# Interface substitutions in a nanobody modelled against a Gilliamella DUF2528 protein

## The starting design

The starting design was a 123-residue nanobody placed against a DUF2528 family protein from Gilliamella. All structures and binding effects described here were computed, and none was measured in a laboratory. Numbering runs sequentially along each chain.

Target: MSKKTYELNWYGSFFITIQLDHEKDIEQIFKEMNEYWGGCEDRLRKYNDNITYVGLKLIAERAFYLIVQDLTSVEELRSKIKDEEGFWDIDEKQGIKIIDYYWSGLDDFGITITEVGND

Starting nanobody: QVQLQESGGGLVQAGGSLRLSCTASGRTLIISAIGWFRQAPGKEREFVATVGWRRDYTDYADSVKGRFTISRDNAKNTVYLQMNSLKPEDTAVYYCAASEIGGVTEESYYLYWGQGTQVTVSS

Folding the sequences together gives this model.
Amino acid sequence: MSKKTYELNWYGSFFITIQLDHEKDIEQIFKEMNEYWGGCEDRLRKYNDNITYVGLKLIAERAFYLIVQDLTSVEELRSKIKDEEGFWDIDEKQGIKIIDYYWSGLDDFGITITEVGND
Amino acid sequence: QVQLQESGGGLVQAGGSLRLSCTASGRTLIISAIGWFRQAPGKEREFVATVGWRRDYTDYADSVKGRFTISRDNAKNTVYLQMNSLKPEDTAVYYCAASEIGGVTEESYYLYWGQGTQVTVSS
Repeated sequence: MSKKTYELNWYGSFFITIQLDHEKDIEQIFKEMNEYWGGCEDRLRKYNDNITYVGLKLIAERAFYLIVQDLTSVEELRSKIKDEEGFWDIDEKQGIKIIDYYWSGLDDFGITITEVGND
Repeated sequence: QVQLQESGGGLVQAGGSLRLSCTASGRTLIISAIGWFRQAPGKEREFVATVGWRRDYTDYADSVKGRFTISRDNAKNTVYLQMNSLKPEDTAVYYCAASEIGGVTEESYYLYWGQGTQVTVSS
């Protein structure tokens, strides 16, 4: 199949599923996205020079950032991510589709308050 | 950092069975998948099987489908590869590897690797 689905996981609490259509020029899109942000060579080296791996990680990180800021449906997330700098081509028509995500949310039972820094 | 340790390799006659184990330690929360790869002498390392670390995804190389089964024991942070109906061409060093991305079968997605365990299948 030309379409393959990938799951990304953030510490067991956030999961995102992304579908890539490998008949499209996905790698060029990911190359351009990676180059928009500083540190592009270091990211490639960190991920075995695998540009698809880099692209998936960048999408997942940006998606989580957007979700944490606001209550977002998957449909809203697909729209919002295209407005983000460097993520303009993250679009189903280009072969890159966010399928779904799950986020358990924050559990504040473990949140503690510590006073720091008085003059 | 993730550490992986294989065990269970050995010598077995054709038609026999072995079970390999891969135990993960360290920062295991970042793992999304564990895979098995193998490398026969003089050949490139090839994908064998993968399983989701927290989700029930599995995939197998065509050469092992129906003979090998990958499974997971979450309580022990361990993944198993049950190898049945073994053939001489299954002789290789078997490596377990971990990926932060699930659903992947290509070696370049796996960043963390065990040291390997030898499996030898005699005719």

The nanobody's CDR3 lay along the target strand containing Y6, E7 and L8 and reached the helical residues Y47 and Y53's neighbours T52, L56 and K57, as well as Y53 itself. CDR1 met target N9 and Y11, while CDR2 met E7 and F15. Each mutant was built on, and compared with, the best design so far.

## Y109L

Binder Y109, in CDR3, rested against target N50, T52 and Y53. Leucine in its place reduced predicted binding, and the mutant could not be placed reliably. A branched aliphatic side chain may cover this patch less well than a flat ring.

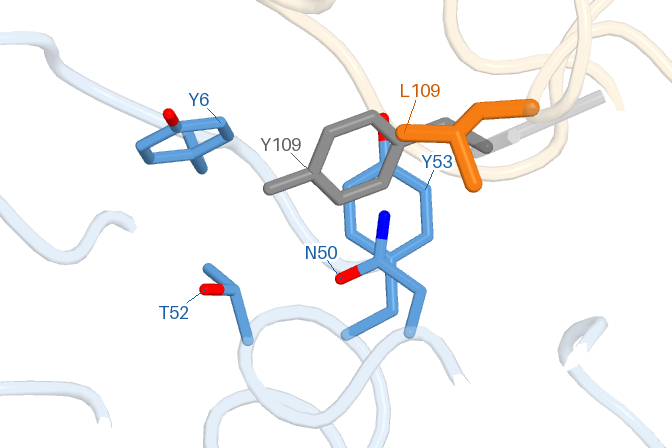
Y109L beside target N50, T52 and Y53, with the old side chain gray, the new one orange and target residues blue. Here and below, any dashes link polar atoms that lie close in one sampled model; the text goes by what most predictions agree on, which may be fewer bonds.

## I101G/G103T

In CDR3, I101 sat among target Y6, L8, Y53 and L56, while G103 grazed K4 and T5. The modelled interaction got weaker, with no dependable pose. Emptying a hydrophobic site is a likely cost, although G103T may have contributed.

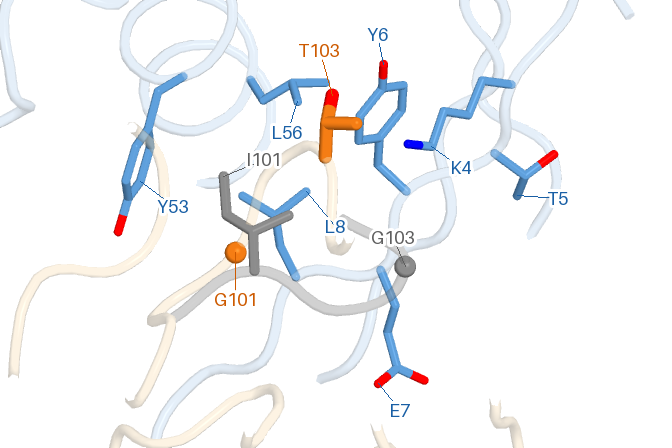
I101G/G103T laid onto the earlier pose, near target T5, Y6, L8, Y53 and L56.

## I30F/R55N

CDR1 residue I30 touched target Y11, and CDR2 residue R55 formed a salt bridge with target E7. The pair was predicted to destabilize the complex. The binding mode became uncertain, so added bulk at 30 could not be distinguished from lost charge at 55.

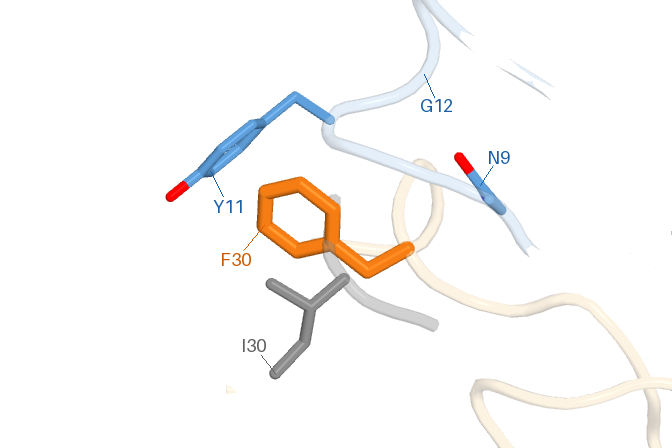
I30F near target N9, Y11 and G12.

## E100Y

E100, in CDR3, formed a salt bridge with target K57. Predicted binding was reduced with tyrosine, and no trustworthy pose emerged. The loss of a negative partner for the lysine probably mattered.

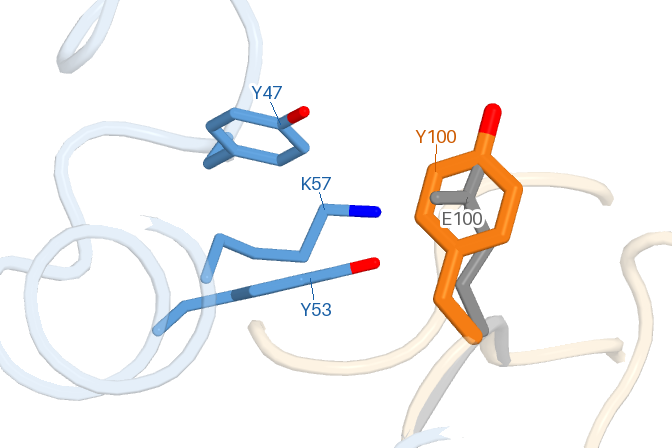
E100Y laid onto the earlier pose, near target Y47, Y53 and K57.

## Y109F

This substitution removed the hydroxyl from the ring lying against target N50, T52 and Y53. Predicted binding improved, and Y109F was carried forward. F109 touched the same residues, so the contacts did not explain the gain. Together with the leucine result, it suggested that the ring was useful and the hydroxyl dispensable.

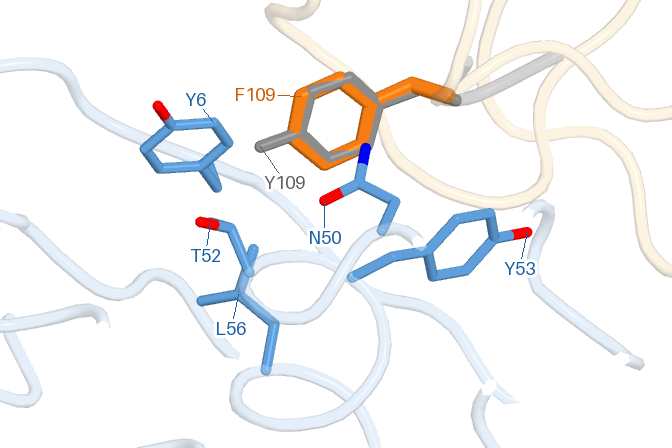
Y109F among target Y6, N50, T52, Y53 and L56.

## L29P/I101T

CDR1 residue L29 leaned on target Y11, and I101 occupied the site lined by Y6, L8, Y53 and L56. The modelled interaction got much weaker, leaving the pose unresolved. Threonine is smaller and more polar than isoleucine, and proline restricts the backbone, so either could have been responsible.

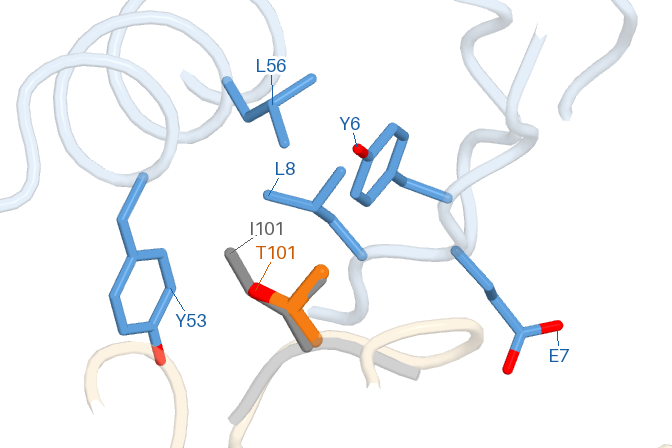
I101T near target Y6, L8, Y53 and L56.

## S108R/F109S/L111V

In CDR3, S108 hydrogen-bonded to target N48 and N50, F109 covered N50, T52 and Y53, and L111 touched Y47, N48 and Y53. Predicted binding fell sharply, and the mutant had no reliable placement. Shrinking two hydrophobic side chains around target Y53 was a plausible cause, though not separable from S108R.

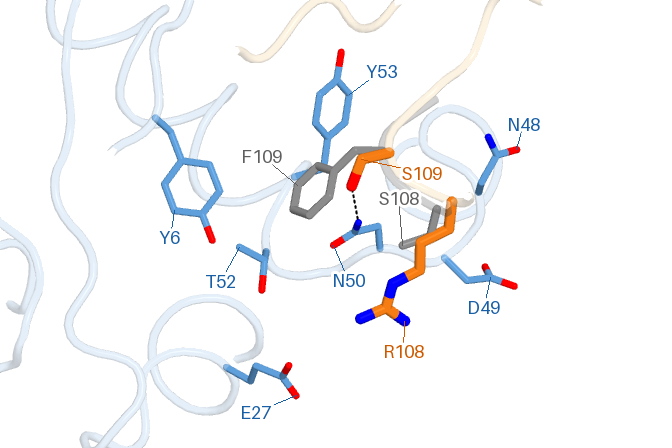
S108R and F109S near target E27, N48, N50, T52 and Y53.

## S32G/F109E

CDR1 residue S32 hydrogen-bonded to target N9, and F109 lay against N50, T52 and Y53. These substitutions were predicted to destabilize the complex greatly, and its geometry was uncertain. Glycine removes the serine hydroxyl, while glutamate puts a charge where a nonpolar ring had fitted, and both may have been costly.

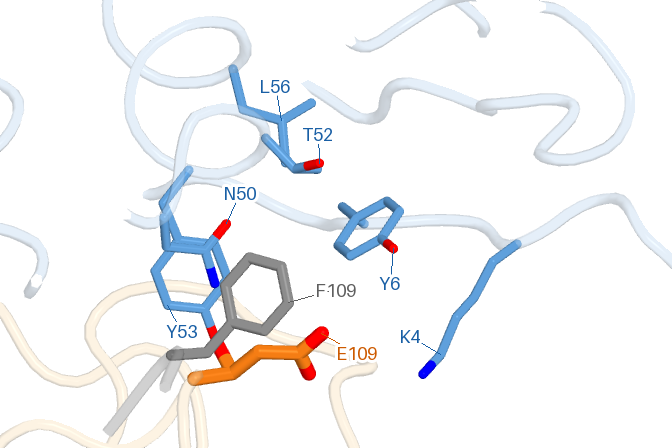
F109E near target Y6, N50, T52 and Y53.

## L29K/S108R

L29 contacted target Y11, and S108 made hydrogen bonds to N48 and N50. Predicted binding was reduced. K29 kept the Y11 contact and added a backbone hydrogen bond with target G12. R108 reached target E27 in a salt bridge and still bonded to N50, but no longer to N48. The new polar contacts evidently did not compensate, perhaps because exposed, flexible side chains gain little from pairing.

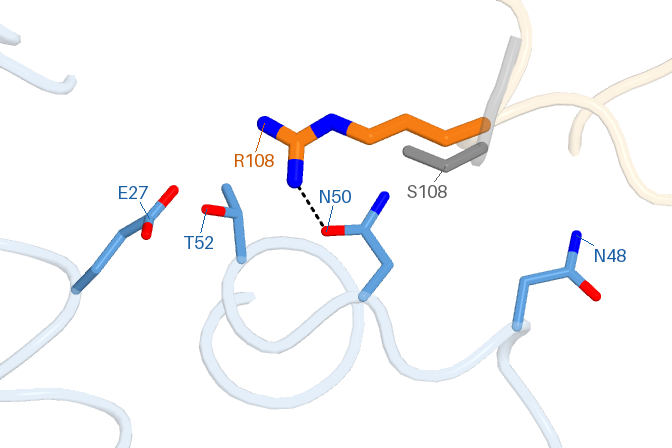
S108R near target E27, N48 and N50.

## E100Y with F109 present

Tyrosine again replaced the glutamate paired with target K57, now in the design carrying F109. The modelled interaction got much weaker, and the nanobody could not be positioned with confidence. Seeing a loss in both backgrounds supported a role for the salt bridge.

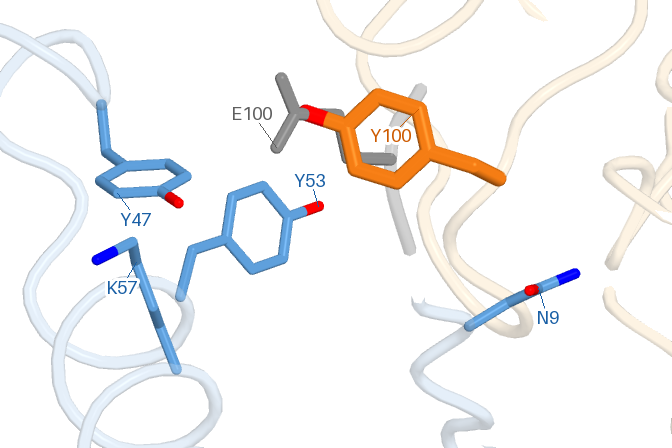
E100Y near target N9, Y47, Y53 and K57.

## S108G

S108 bonded to target N48 through its backbone and also touched and hydrogen-bonded to N50. Glycine reduced predicted binding. Its backbone bonded to both asparagines, but the side-chain contact with N50 was gone. Serine's small polar group, or its lower flexibility, probably suited this loop.

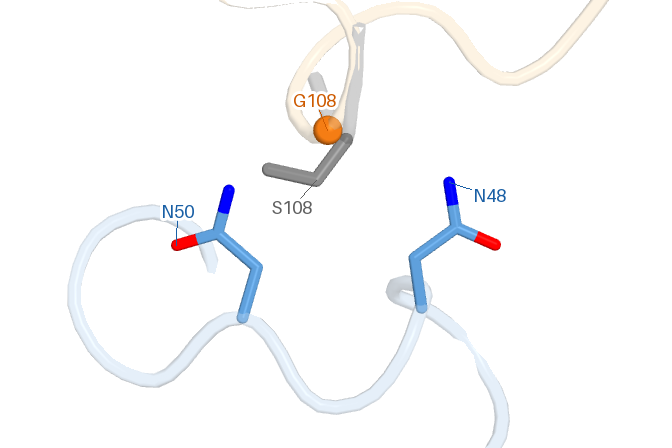
S108G beside target N48 and N50.

## I30D/R54F

I30 touched target Y11, and CDR2 residue R54 lay against target F15. The pair was predicted to stabilize the complex, and both substitutions were kept. F54 contacted N9 and G12 as well as F15. D30 only brushed N9 and Y11, and binder R27 lost its hydrogen bond to Y11. Broader coverage by the aromatic ring may have outweighed these losses, but neither substitution was tested alone.

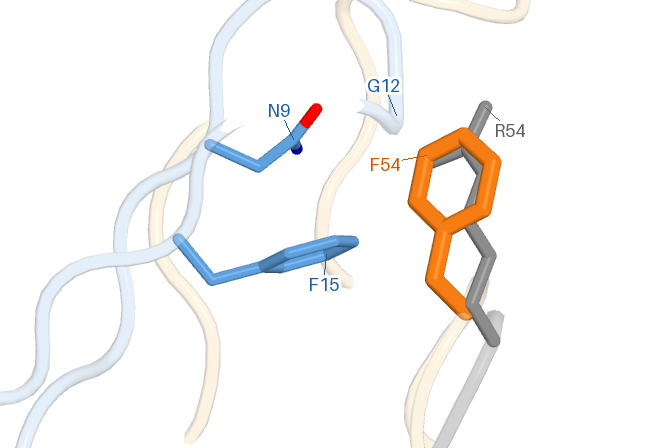
R54F near target N9, G12 and F15.

## I31V/R55H/G102S

The backbone of CDR1 residue I31 bonded to target N9, and that of CDR3 residue G102 to the backbone of E7. R55 touched F15 and formed a salt bridge with E7. The modelled interaction got stronger, and all three substitutions were carried forward. V31 and S102 preserved the backbone bonds, while H55 hydrogen-bonded to E7 and stayed against F15. The salt bridge thus appeared replaceable, although the contacts did not reveal the source of the gain.

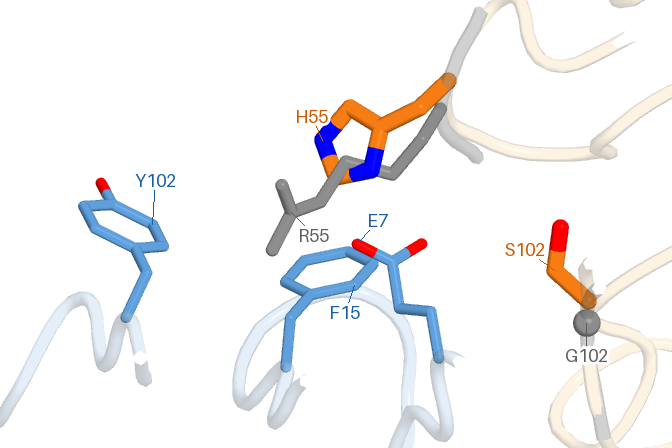
R55H and G102S near target E7, F15 and Y102.

## H55R/F109E

H55 engaged target E7 and F15, and F109 covered N50, T52 and Y53. Predicted binding was greatly reduced, without a credible pose. Arginine at 55 had been accommodated earlier, which made the charge at 109 the likelier cause, though it was not isolated.

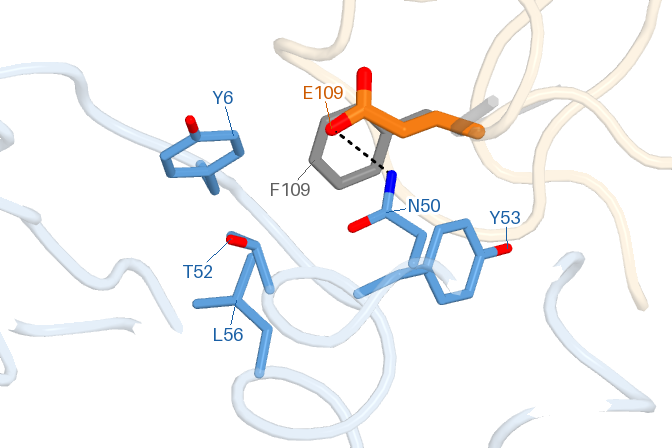
F109E near target N50, T52, Y53 and L56.

## L29V/E100R

L29 touched target Y11. E100 paired with K57 and, in this design, also touched and hydrogen-bonded to Y53. The mutant was predicted to destabilize the complex strongly. V29 and R100 gave up those contacts for backbone bonds to target N9. Binder F109 gained contact with Y6, but the hydrogen bonds from binder S32 to N9 and from binder Y110 to N48 were lost. Repulsion between R100 and K57 may have driven this rearrangement.

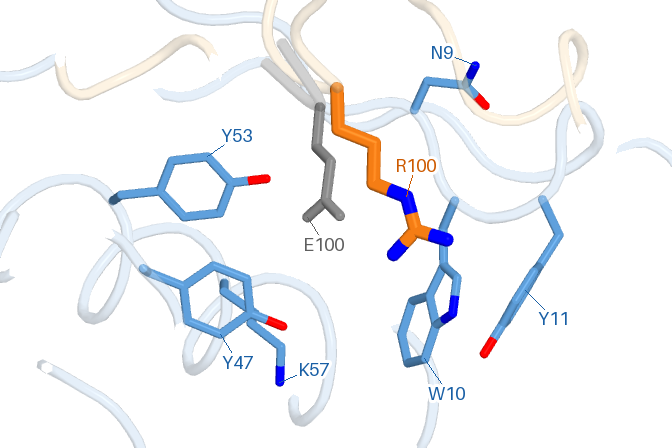
E100R near target N9, Y47, Y53 and K57.

## S32D/F109Y

S32 hydrogen-bonded to target N9, and F109 lay against N50, T52 and Y53. The modelled interaction got far weaker, and its arrangement was unclear. Restoring tyrosine probably gave back the earlier gain. Since the starting design had accommodated Y109, however, the charged aspartate beside N9 may have added to the loss.

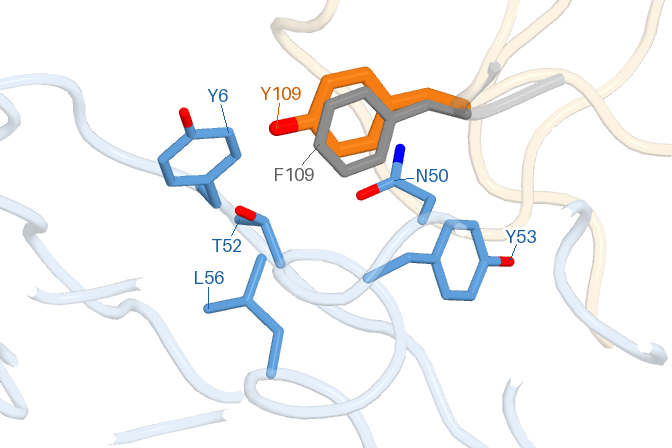
F109Y near target N50, T52 and Y53.

## L29M/S108D/L111Y

L29 contacted target Y11, S108 bonded to N48 and N50, and L111 rested on Y47 and Y53. Predicted binding dropped steeply, and no convincing pose remained. A charge at 108 or extra bulk at 111 could have disturbed CDR3, but the individual effects were unresolved.

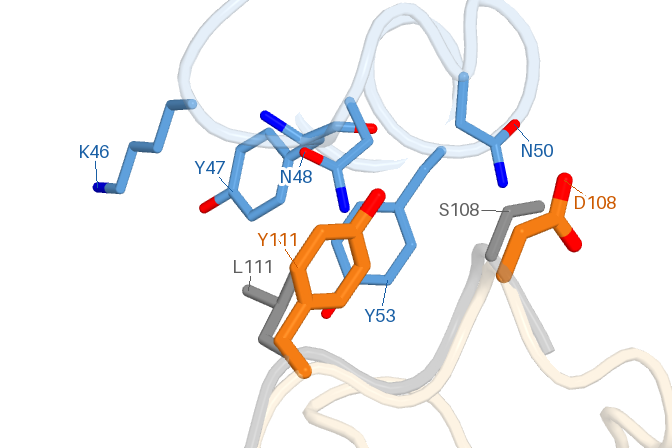
S108D and L111Y near target Y47, N48, N50 and Y53.

## L29H/L111F

L29 lay against target Y11, and L111 against Y47 and Y53. The pair greatly reduced predicted binding. H29 kept the Y11 contact, and F111 extended its reach to K46 and N48. However, the backbone bonds from binder V31 to N9 and from binder Y110 to N48 disappeared. The rings may have displaced the neighbouring backbone.

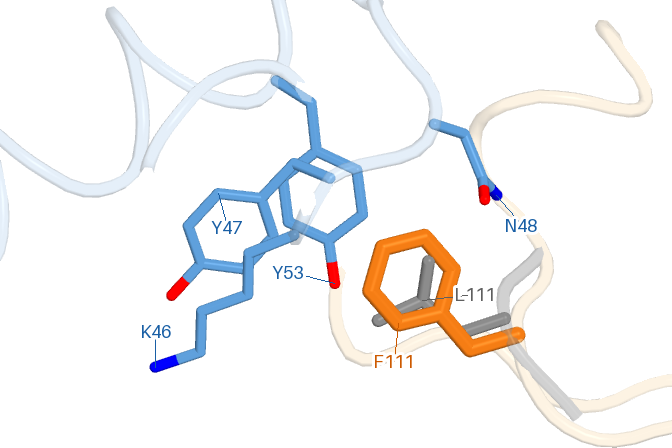
L111F near target K46, Y47, N48 and Y53.

## The final design

The best design overall carried I30D/I31V/R54F/R55H/G102S/Y109F. Its predicted binding was greatly improved over the start, although confidence in the modelled interface was only moderate.

Final nanobody: QVQLQESGGGLVQAGGSLRLSCTASGRTLDVSAIGWFRQAPGKEREFVATVGWFHDYTDYADSVKGRFTISRDNAKNTVYLQMNSLKPEDTAVYYCAASEISGVTEESFYLYWGQGTQVTVSS

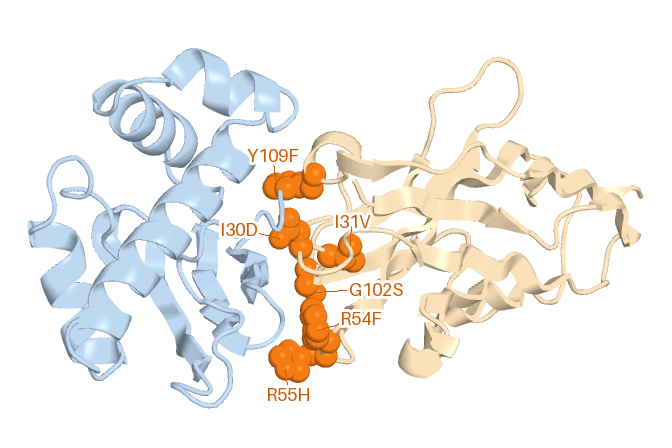
The final complex, with the target pale blue, the binder pale orange and the side chains that differ from the start as orange spheres.

## What the predictions favor

The predictions favored hydrophobic CDR3 side chains around target Y53: isoleucine at binder position 101 among Y6, L8 and L56, phenylalanine at 109 against N50 and T52, and leucine at 111 beside Y47. Around them, they favored glutamate at 100 for target K57, serine at 108 for N50, and intact backbone hydrogen bonds to E7, N9 and N48. Single substitutions supported the choices at 100, 108 and 109, while the rest came from combined changes.

In CDR1 and CDR2, the favored design had leucine at 29 against target Y11, serine at 32 for N9, an aromatic ring at 54 over G12 and F15, and histidine at 55 for E7.

Changes to avoid, by these predictions, were removing the acid at 100, losing the ring at 109, and replacing serine at 108. Mutants that shrank 101, put a ring at 111, or altered 29 or 32 also fared worse, though always alongside other substitutions. Additional contacts did not help when established hydrogen bonds were lost with them, unless the loss was peripheral, as it appeared to be for binder R27.